# Side-chain replacements in a minibinder against a Sel1 repeat protein

The site on this Sel1 repeat-containing protein from Alphaproteobacteria poses a problem of mixed chemistry. Its helices place leucines and aromatic rings among many aspartates and several arginines. A binder has to cover the nonpolar surface while leaving the neighbouring charged groups either paired or in contact with water.

The starting design is a helical minibinder of 94 residues. All structures and binding changes described here are a computational model's predictions, not experimental observations.

Target sequence: MGRKDTDLTHYVADRLAAAENGKTDAFYDLGLLYSTGQGVDRDYVQAHKWFNLAAINGLHRAAVDRGELARDMNVRDIAKAQRQAREWLARH

Starting binder sequence: SKEEAIKAVRELRKEIRAKLKKVAERRLKPDDAKRVIGQVDRVLDSAVDAVVKAIRAGDRSQARLALTRLTHSAGKIANFFIEKAKAERAAREQ

Predicted complex (target, then binder):
């Protein structure tokens, strides 16, 4: 299920590649894609991680959207997303 | 109401599509533009479906996030399709 939009799959791959190069706008785009499940399966932990990375780089709207997403997340998943963001920063 | 919100989202889709269609037609050969407009239509349909589904479910967080994706990402996605179409034609035409 979740494979229906091949064009969005290519866009997600492009955004993942840009994120590997530290592009703040790619972090935010990935946050939106994962939070809504468009082009990828919906994954709030991934979405929170990517919004967090965008917010750390100064994109305030990512912090707002991270907060909106967190309303539907349990504490354990938020901690997991925060850990994954730290791990990402340690590698990049 | 939910129905008023859904109507507003569908109206917004029409506005976004009209703008992106003009952009594609200005920047691409007719055949490429037609194909990219089809890609844009599929992306817009998927995005609107996500917003409508969230509104009907009363899921305010998902409705806001899906609407943000519709309004923020549609132009970026269309530009991605446009640039890809341009690169593919350039490779073909040498």
């Amino acid at each position: 299920m979740g494979r229906k939009d091949t064009d969005l799959t290519h866009y997600v791959a492009d955004r993942l590649a840009a994120a590997e190069n530290g592009k703040t706008d790619a972090f935010y785009d990935l946050g939106l894609l994962y939070s809504t499940g468009q082009g990828v399966d919906r994954d709030y932990v991934q979405a929170h991680k990517w919004f967090n990375l965008a917010a750390i780089n100064g994109l305030h709207r990512a912090a707002v959207d991270r907060g909106e997403l967190a309303r539907d997340m349990n504490v354990r998943d938020i901690a997991k997303a925060q850990r994954q963001a730290r791990e990402w920063l340690a590698r990049h | 109401s939910k129905e008023e919100a859904i109507k507003a989202v569908r109206e917004l889709r029409k506005e976004i599509r009209a703008k992106l269609k003009k952009v594609a037609e200005r920047r691409l050969k007719p055949d490429d533009a037609k194909r990219v407009i089809g890609q844009v239509d599929r992306v817009l349909d998927s995005a609107v479906d996500a917003v409508v589904k969230a509104i009907r479910a009363g899921d305010r967080s998902q409705a806001r996030l899906a609407l943000t994706r519709l309004t923020h990402s549609a132009g970026k996605i269309a530009n991605f399709f446009i640039e890809k179409a341009k690169a593919e034609r350039a490779a073909r035409e040498q």

The binder meets the target with its second and third helices. Each variant is made from the reference, the best design so far, and is compared with it. Replacements always refer to binder residues.

## Along the third helix

F80I changes a phenylalanine that lies against target H10, Y11 and D14. The result is a large predicted loss, and the starting design remains the reference. Isoleucine still reaches Y11 and D14 but not H10, and binder R69 loses its packing against target T36. A plausible reading is that this patch suits a flat ring, whose broad face a branched aliphatic side chain cannot reproduce.

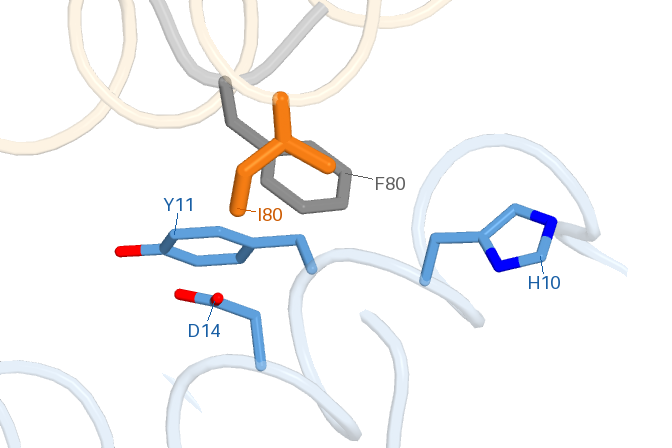
F80I beside target H10, Y11 and D14, with the old side chain in gray, the new one in orange and target residues in blue. Each close-up shows one of several predicted models, with close polar atoms joined by dashes; only those that persist from model to model count as bonds in the text.

A66S adds a hydroxyl to an alanine that only grazes target T36. The predicted effect is positive, and this variant becomes the reference. Serine makes the same marginal contact, while elsewhere binder R42 comes to rest against target R3, a residue of like charge. These contacts do not explain the gain.

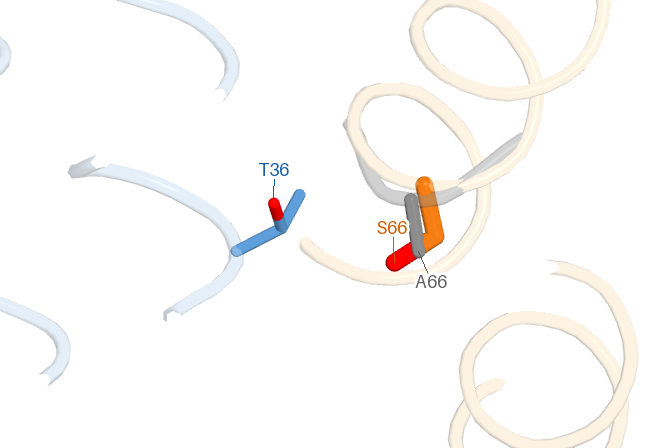
A66S next to target T36.

L65K puts a charged side chain in place of a leucine that packs against target F51 and D65. The predicted effect is strongly negative, so leucine stays. The lysine touches target L69 instead, and binder S61 loses both its hydrogen bond and its packing with target E68. Despite the acidic residues nearby, the lysine forms no salt bridge. It probably gives up a nonpolar fit against F51 and gains no partner to offset the cost of partly burying its charge.

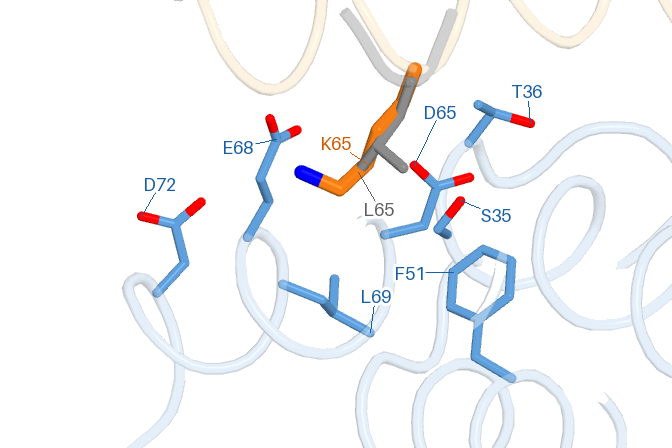
L65K among target F51, D65, E68, L69 and their neighbours.

R64Y replaces an arginine that lies along target E68 and forms a salt bridge with it. Predicted binding is essentially unchanged, and the reference keeps arginine. Tyrosine packs against target D65 and E68 and hydrogen bonds to D65, while binder L65 loses its contact with that aspartate. The new interactions may roughly repay the lost ones.

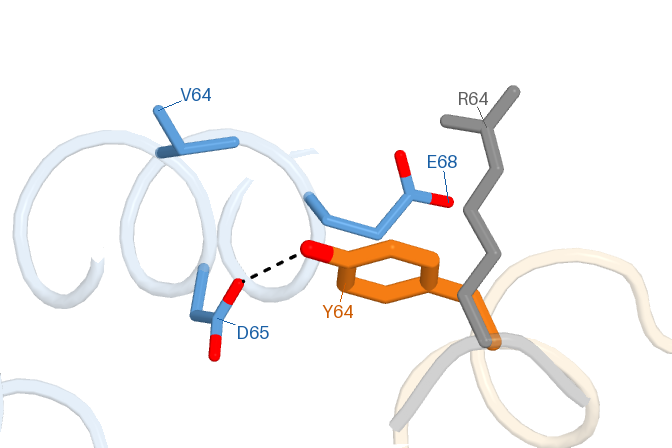
R64Y with target V64, D65 and E68.

## Facing the target's N-terminal segment

F80H exchanges the phenyl ring on target H10, Y11 and D14 for a smaller, more polar ring. There is no appreciable predicted gain or loss, and F80 is retained. Histidine touches Y11 and D14, and binder R42 loses its contacts with target R3 and K4. Histidine has the same partners as isoleucine at this position yet fares much better, so losing H10 is unlikely by itself to explain the F80I result. Ring shape seems to matter more.

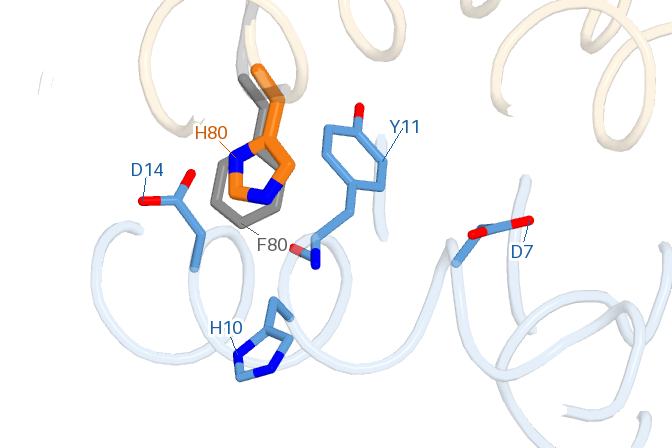
F80H with target D7, H10, Y11 and D14.

On the second helix, R42N removes an arginine that forms a salt bridge with target D7 and lies against target R3 and K4. The predicted effect is neutral, and the replacement is not carried forward. Asparagine keeps only the K4 contact. The attraction to D7 and the repulsion from R3 disappear together, and the two changes may cancel.

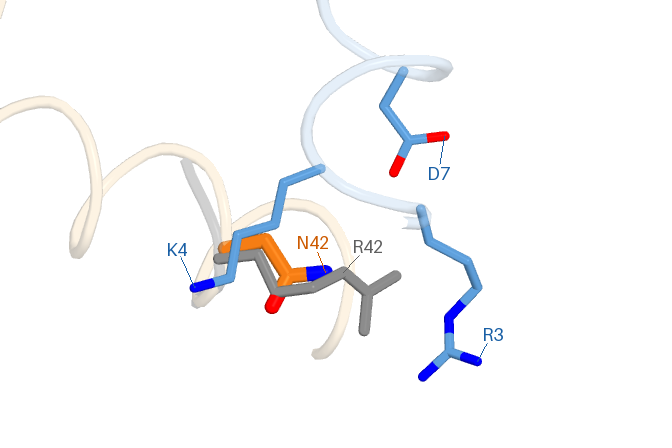
Binder replacement R42N near target R3, K4 and D7.

## The ends and middle of the third helix

S61T and K84E are made together. Binder S61 rests on target E68 and hydrogen bonds to its side chain and backbone, whereas binder K84 scarcely reaches target H10. The pair gives a predicted gain, and both replacements join A66S in the reference. T61 now packs against and hydrogen bonds to target D72, and E84 hydrogen bonds to H10, although the bond from binder Q39 to target D7 is lost. New polar contacts at opposite ends of the helix may secure it better, but neither replacement can be credited separately.

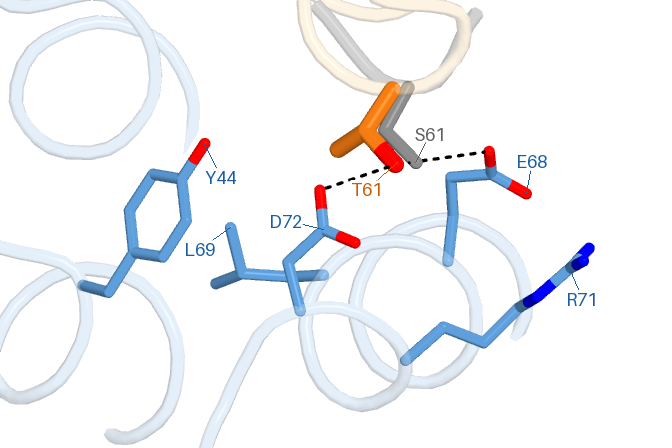
S61T with target Y44, E68, L69, R71 and D72.

The next variant combines Q62M with K76Y. Binder Q62 hydrogen bonds to target Y44 and the backbone of target S35. Binder K76 forms salt bridges with target D25 and D29, close to the positive charge of target R15. A large predicted loss follows, and neither replacement is kept. Methionine lies against target T36 and Y44, and the new tyrosine against target Y11. Binder S73 gains a hydrogen bond to D29, but binder T61 loses its hold on target D72. Trading matched polar interactions for packing is a likely cost, though each position's share is unknown.

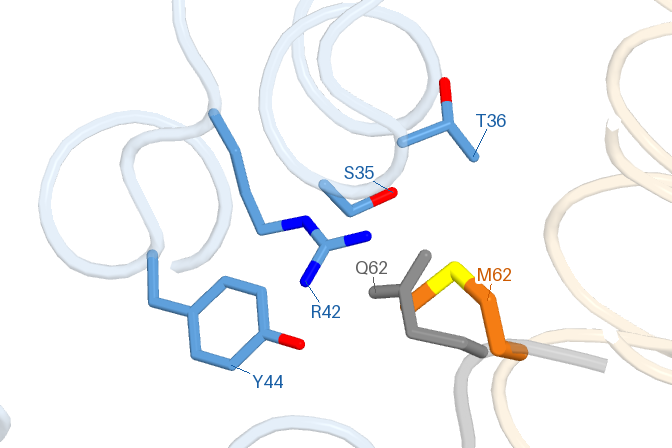
Q62M with target S35, T36, R42 and Y44.

S66E with K76T changes the serine at the edge of target T36 and the lysine paired with target D25 and D29. Here the predicted effect is strongly negative, leaving the reference as it is. Glutamate packs against T36 and threonine against target Y11, while binder R69 loses contact with target L32. The salt bridges are gone, and both replacements make the binder more negative opposite an acid-rich surface, so either or both could be responsible.

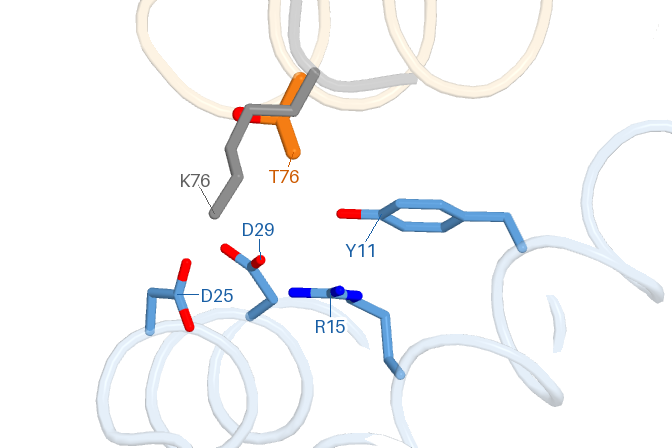
K76T with target Y11, R15, D25 and D29.

T61Y puts a large ring where threonine touches and hydrogen bonds to target D72. This brings a predicted loss, and T61 stays. Tyrosine lies against target E68 and R71 and hydrogen bonds to R71, and binder R69 again loses target L32. The position seems to suit a small hydroxyl-bearing side chain better than a long one, even when the longer one finds partners of its own.

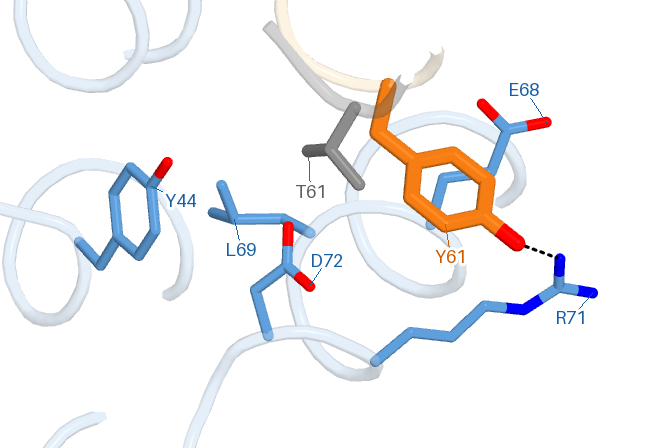
T61Y with target Y44, E68, L69, R71 and D72.

## Around target Y11, D25 and D29

H72F is paired with F80L. Binder H72 sits against target Y28 and L32 and hydrogen bonds to target D29, while F80 covers target H10, Y11 and D14. The predicted effect is negative, and the pair is set aside. F72 touches target D25, Y28, D29 and L32 but cannot make the hydrogen bond, and L80 keeps only Y11 and D14. Among other shifts, binder T68 and R69 gain packing, and binder T61 loses its hydrogen bond to target D72. A nonpolar ring against carboxylates may be costly, as may the missing ring at position 80; this variant does not distinguish them.

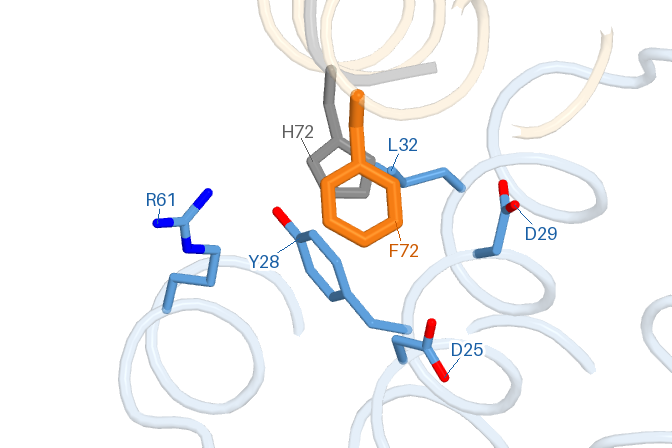
H72F with target D25, Y28, D29, L32 and R61.

K76E, made alone, reverses the charge of the lysine that bridges target D25 and D29. The outcome is a predicted loss, so lysine is retained. Glutamate makes neither salt bridge and sits close to D29. Turning attraction into repulsion is the likely cause.

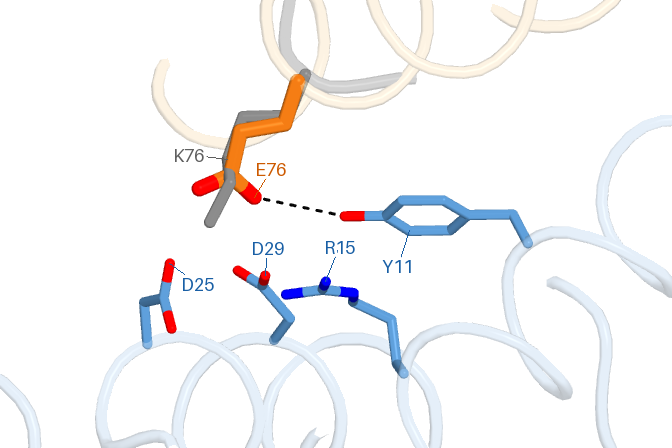
K76E with target Y11, R15, D25 and D29.

I77F enlarges an isoleucine nestled against target L8 and Y11. Its predicted effect is negative, and the reference keeps I77. Phenylalanine touches the same residues, so the contacts offer no clear explanation. The rigid ring may simply fit this space less well.

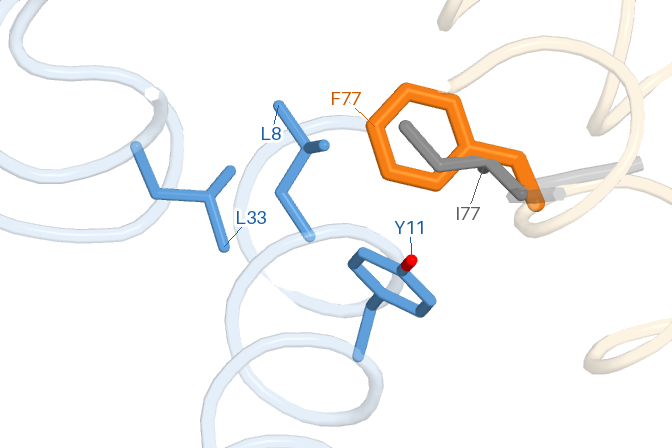
I77F with target L8, Y11 and L33.

T61H with K76E alters both the threonine bonded to target D72 and the lysine paired with target D25 and D29. The predicted loss is large, and neither replacement is adopted. Histidine leaves D72, hydrogen bonds to target E68 and touches target R71. Glutamate lies near both D25 and D29, and a salt bridge appears between binder D49 and target K4. Because K76E alone costs less against the same reference, T61H probably adds to the damage, in keeping with the result for tyrosine at position 61.

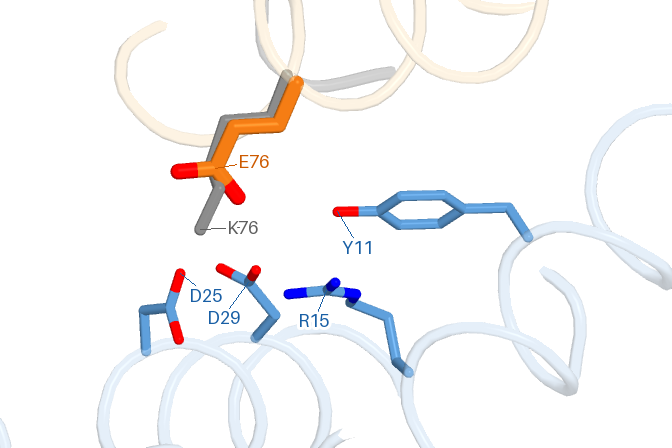
K76E, as modelled in the variant with T61H, beside target Y11, R15, D25 and D29.

## From the target's Q38 loop to its H10 patch

R69F replaces an arginine that stretches across target L32, T36 and Q38. The variant shows a predicted gain and becomes the reference. Phenylalanine packs only against Q38, but the backbone of binder S46 gains a hydrogen bond to Q38, and binder T61 gains one to the backbone of target E68. The benefit may therefore be indirect, with the ring letting the helices settle more favorably. Removing a charge from beside a target leucine could also help.

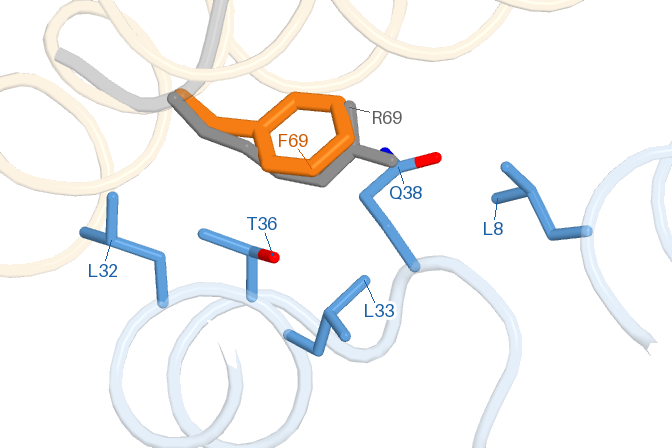
R69F with target L8, L32, L33, T36 and Q38.

K76H and F80Y together change the lysine that bridges target D25 and D29 near R15, and the ring on target H10, Y11 and D14. Predicted binding stays about level, so the reference is unchanged. H76 has no salt bridges and only brushes Y11. Y80 keeps all the phenylalanine's partners and adds a hydrogen bond to the backbone of H10, while binder E84 loses its packing there. Tyrosine may be compensating for a loss at position 76. Alternatively, the salt bridges may be worth only a modest amount once repulsion from R15 is counted.

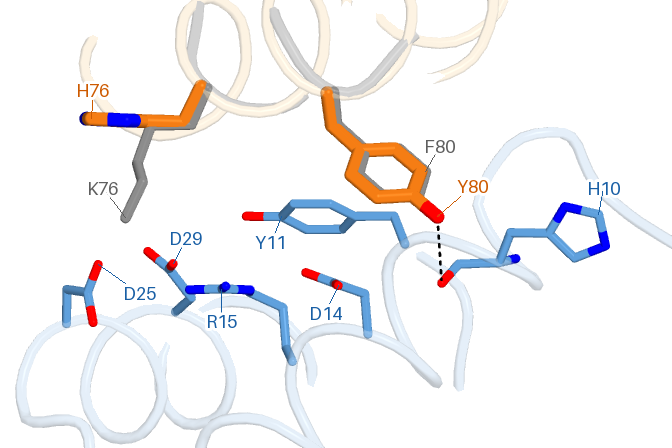
F80Y and K76H with target H10, Y11, D14, R15, D25 and D29.

## The whole interface

The best design overall carries S61T, A66S, R69F and K84E. It shows a large predicted gain over the start, and its interface is modelled with confidence.

Final binder sequence: SKEEAIKAVRELRKEIRAKLKKVAERRLKPDDAKRVIGQVDRVLDSAVDAVVKAIRAGDRTQARLSLTFLTHSAGKIANFFIEEAKAERAAREQ

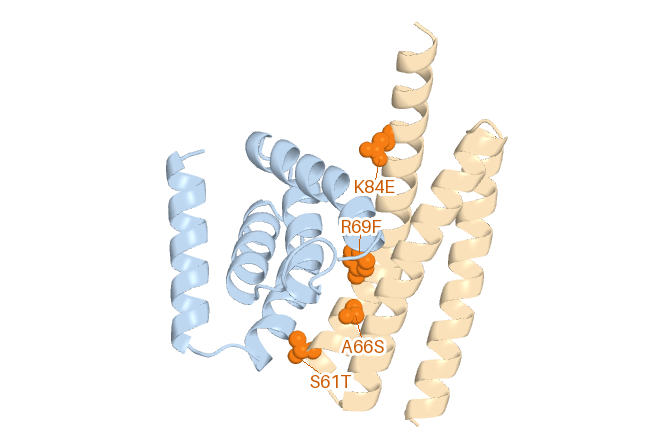
The final complex, with the target in pale blue, the binder in pale orange and the side chains that differ from the start as orange spheres.

The predictions favor a binder whose third helix carries most of the interface, supported by second-helix contacts with target D7, L8 and Q38. For packing, they favor leucine at binder position 65 against target F51, phenylalanine at 69 beside target Q38, and isoleucine at 77 against target L8 and Y11. Position 80 appears to need a flat ring: phenylalanine and histidine perform alike, and tyrosine is tolerated alongside K76H.

Among the polar positions, the predictions favor serine over alanine at 66, and threonine at 61 together with glutamate at 84, facing target D72 and H10 respectively. Lysine at 76 suits target D25 and D29, although its salt bridges are not shown to be indispensable. Binder Q62 and H72 are reasonable to keep for their hydrogen bonds, with the caveat that each is changed only in a pair. Binder positions 42 and 64 each tolerate a replacement that removes a salt bridge.

The predictions argue against lysine at 65, a negative charge at 76, bulky rings at 61 or 77, and a branched aliphatic side chain in place of the ring at 80.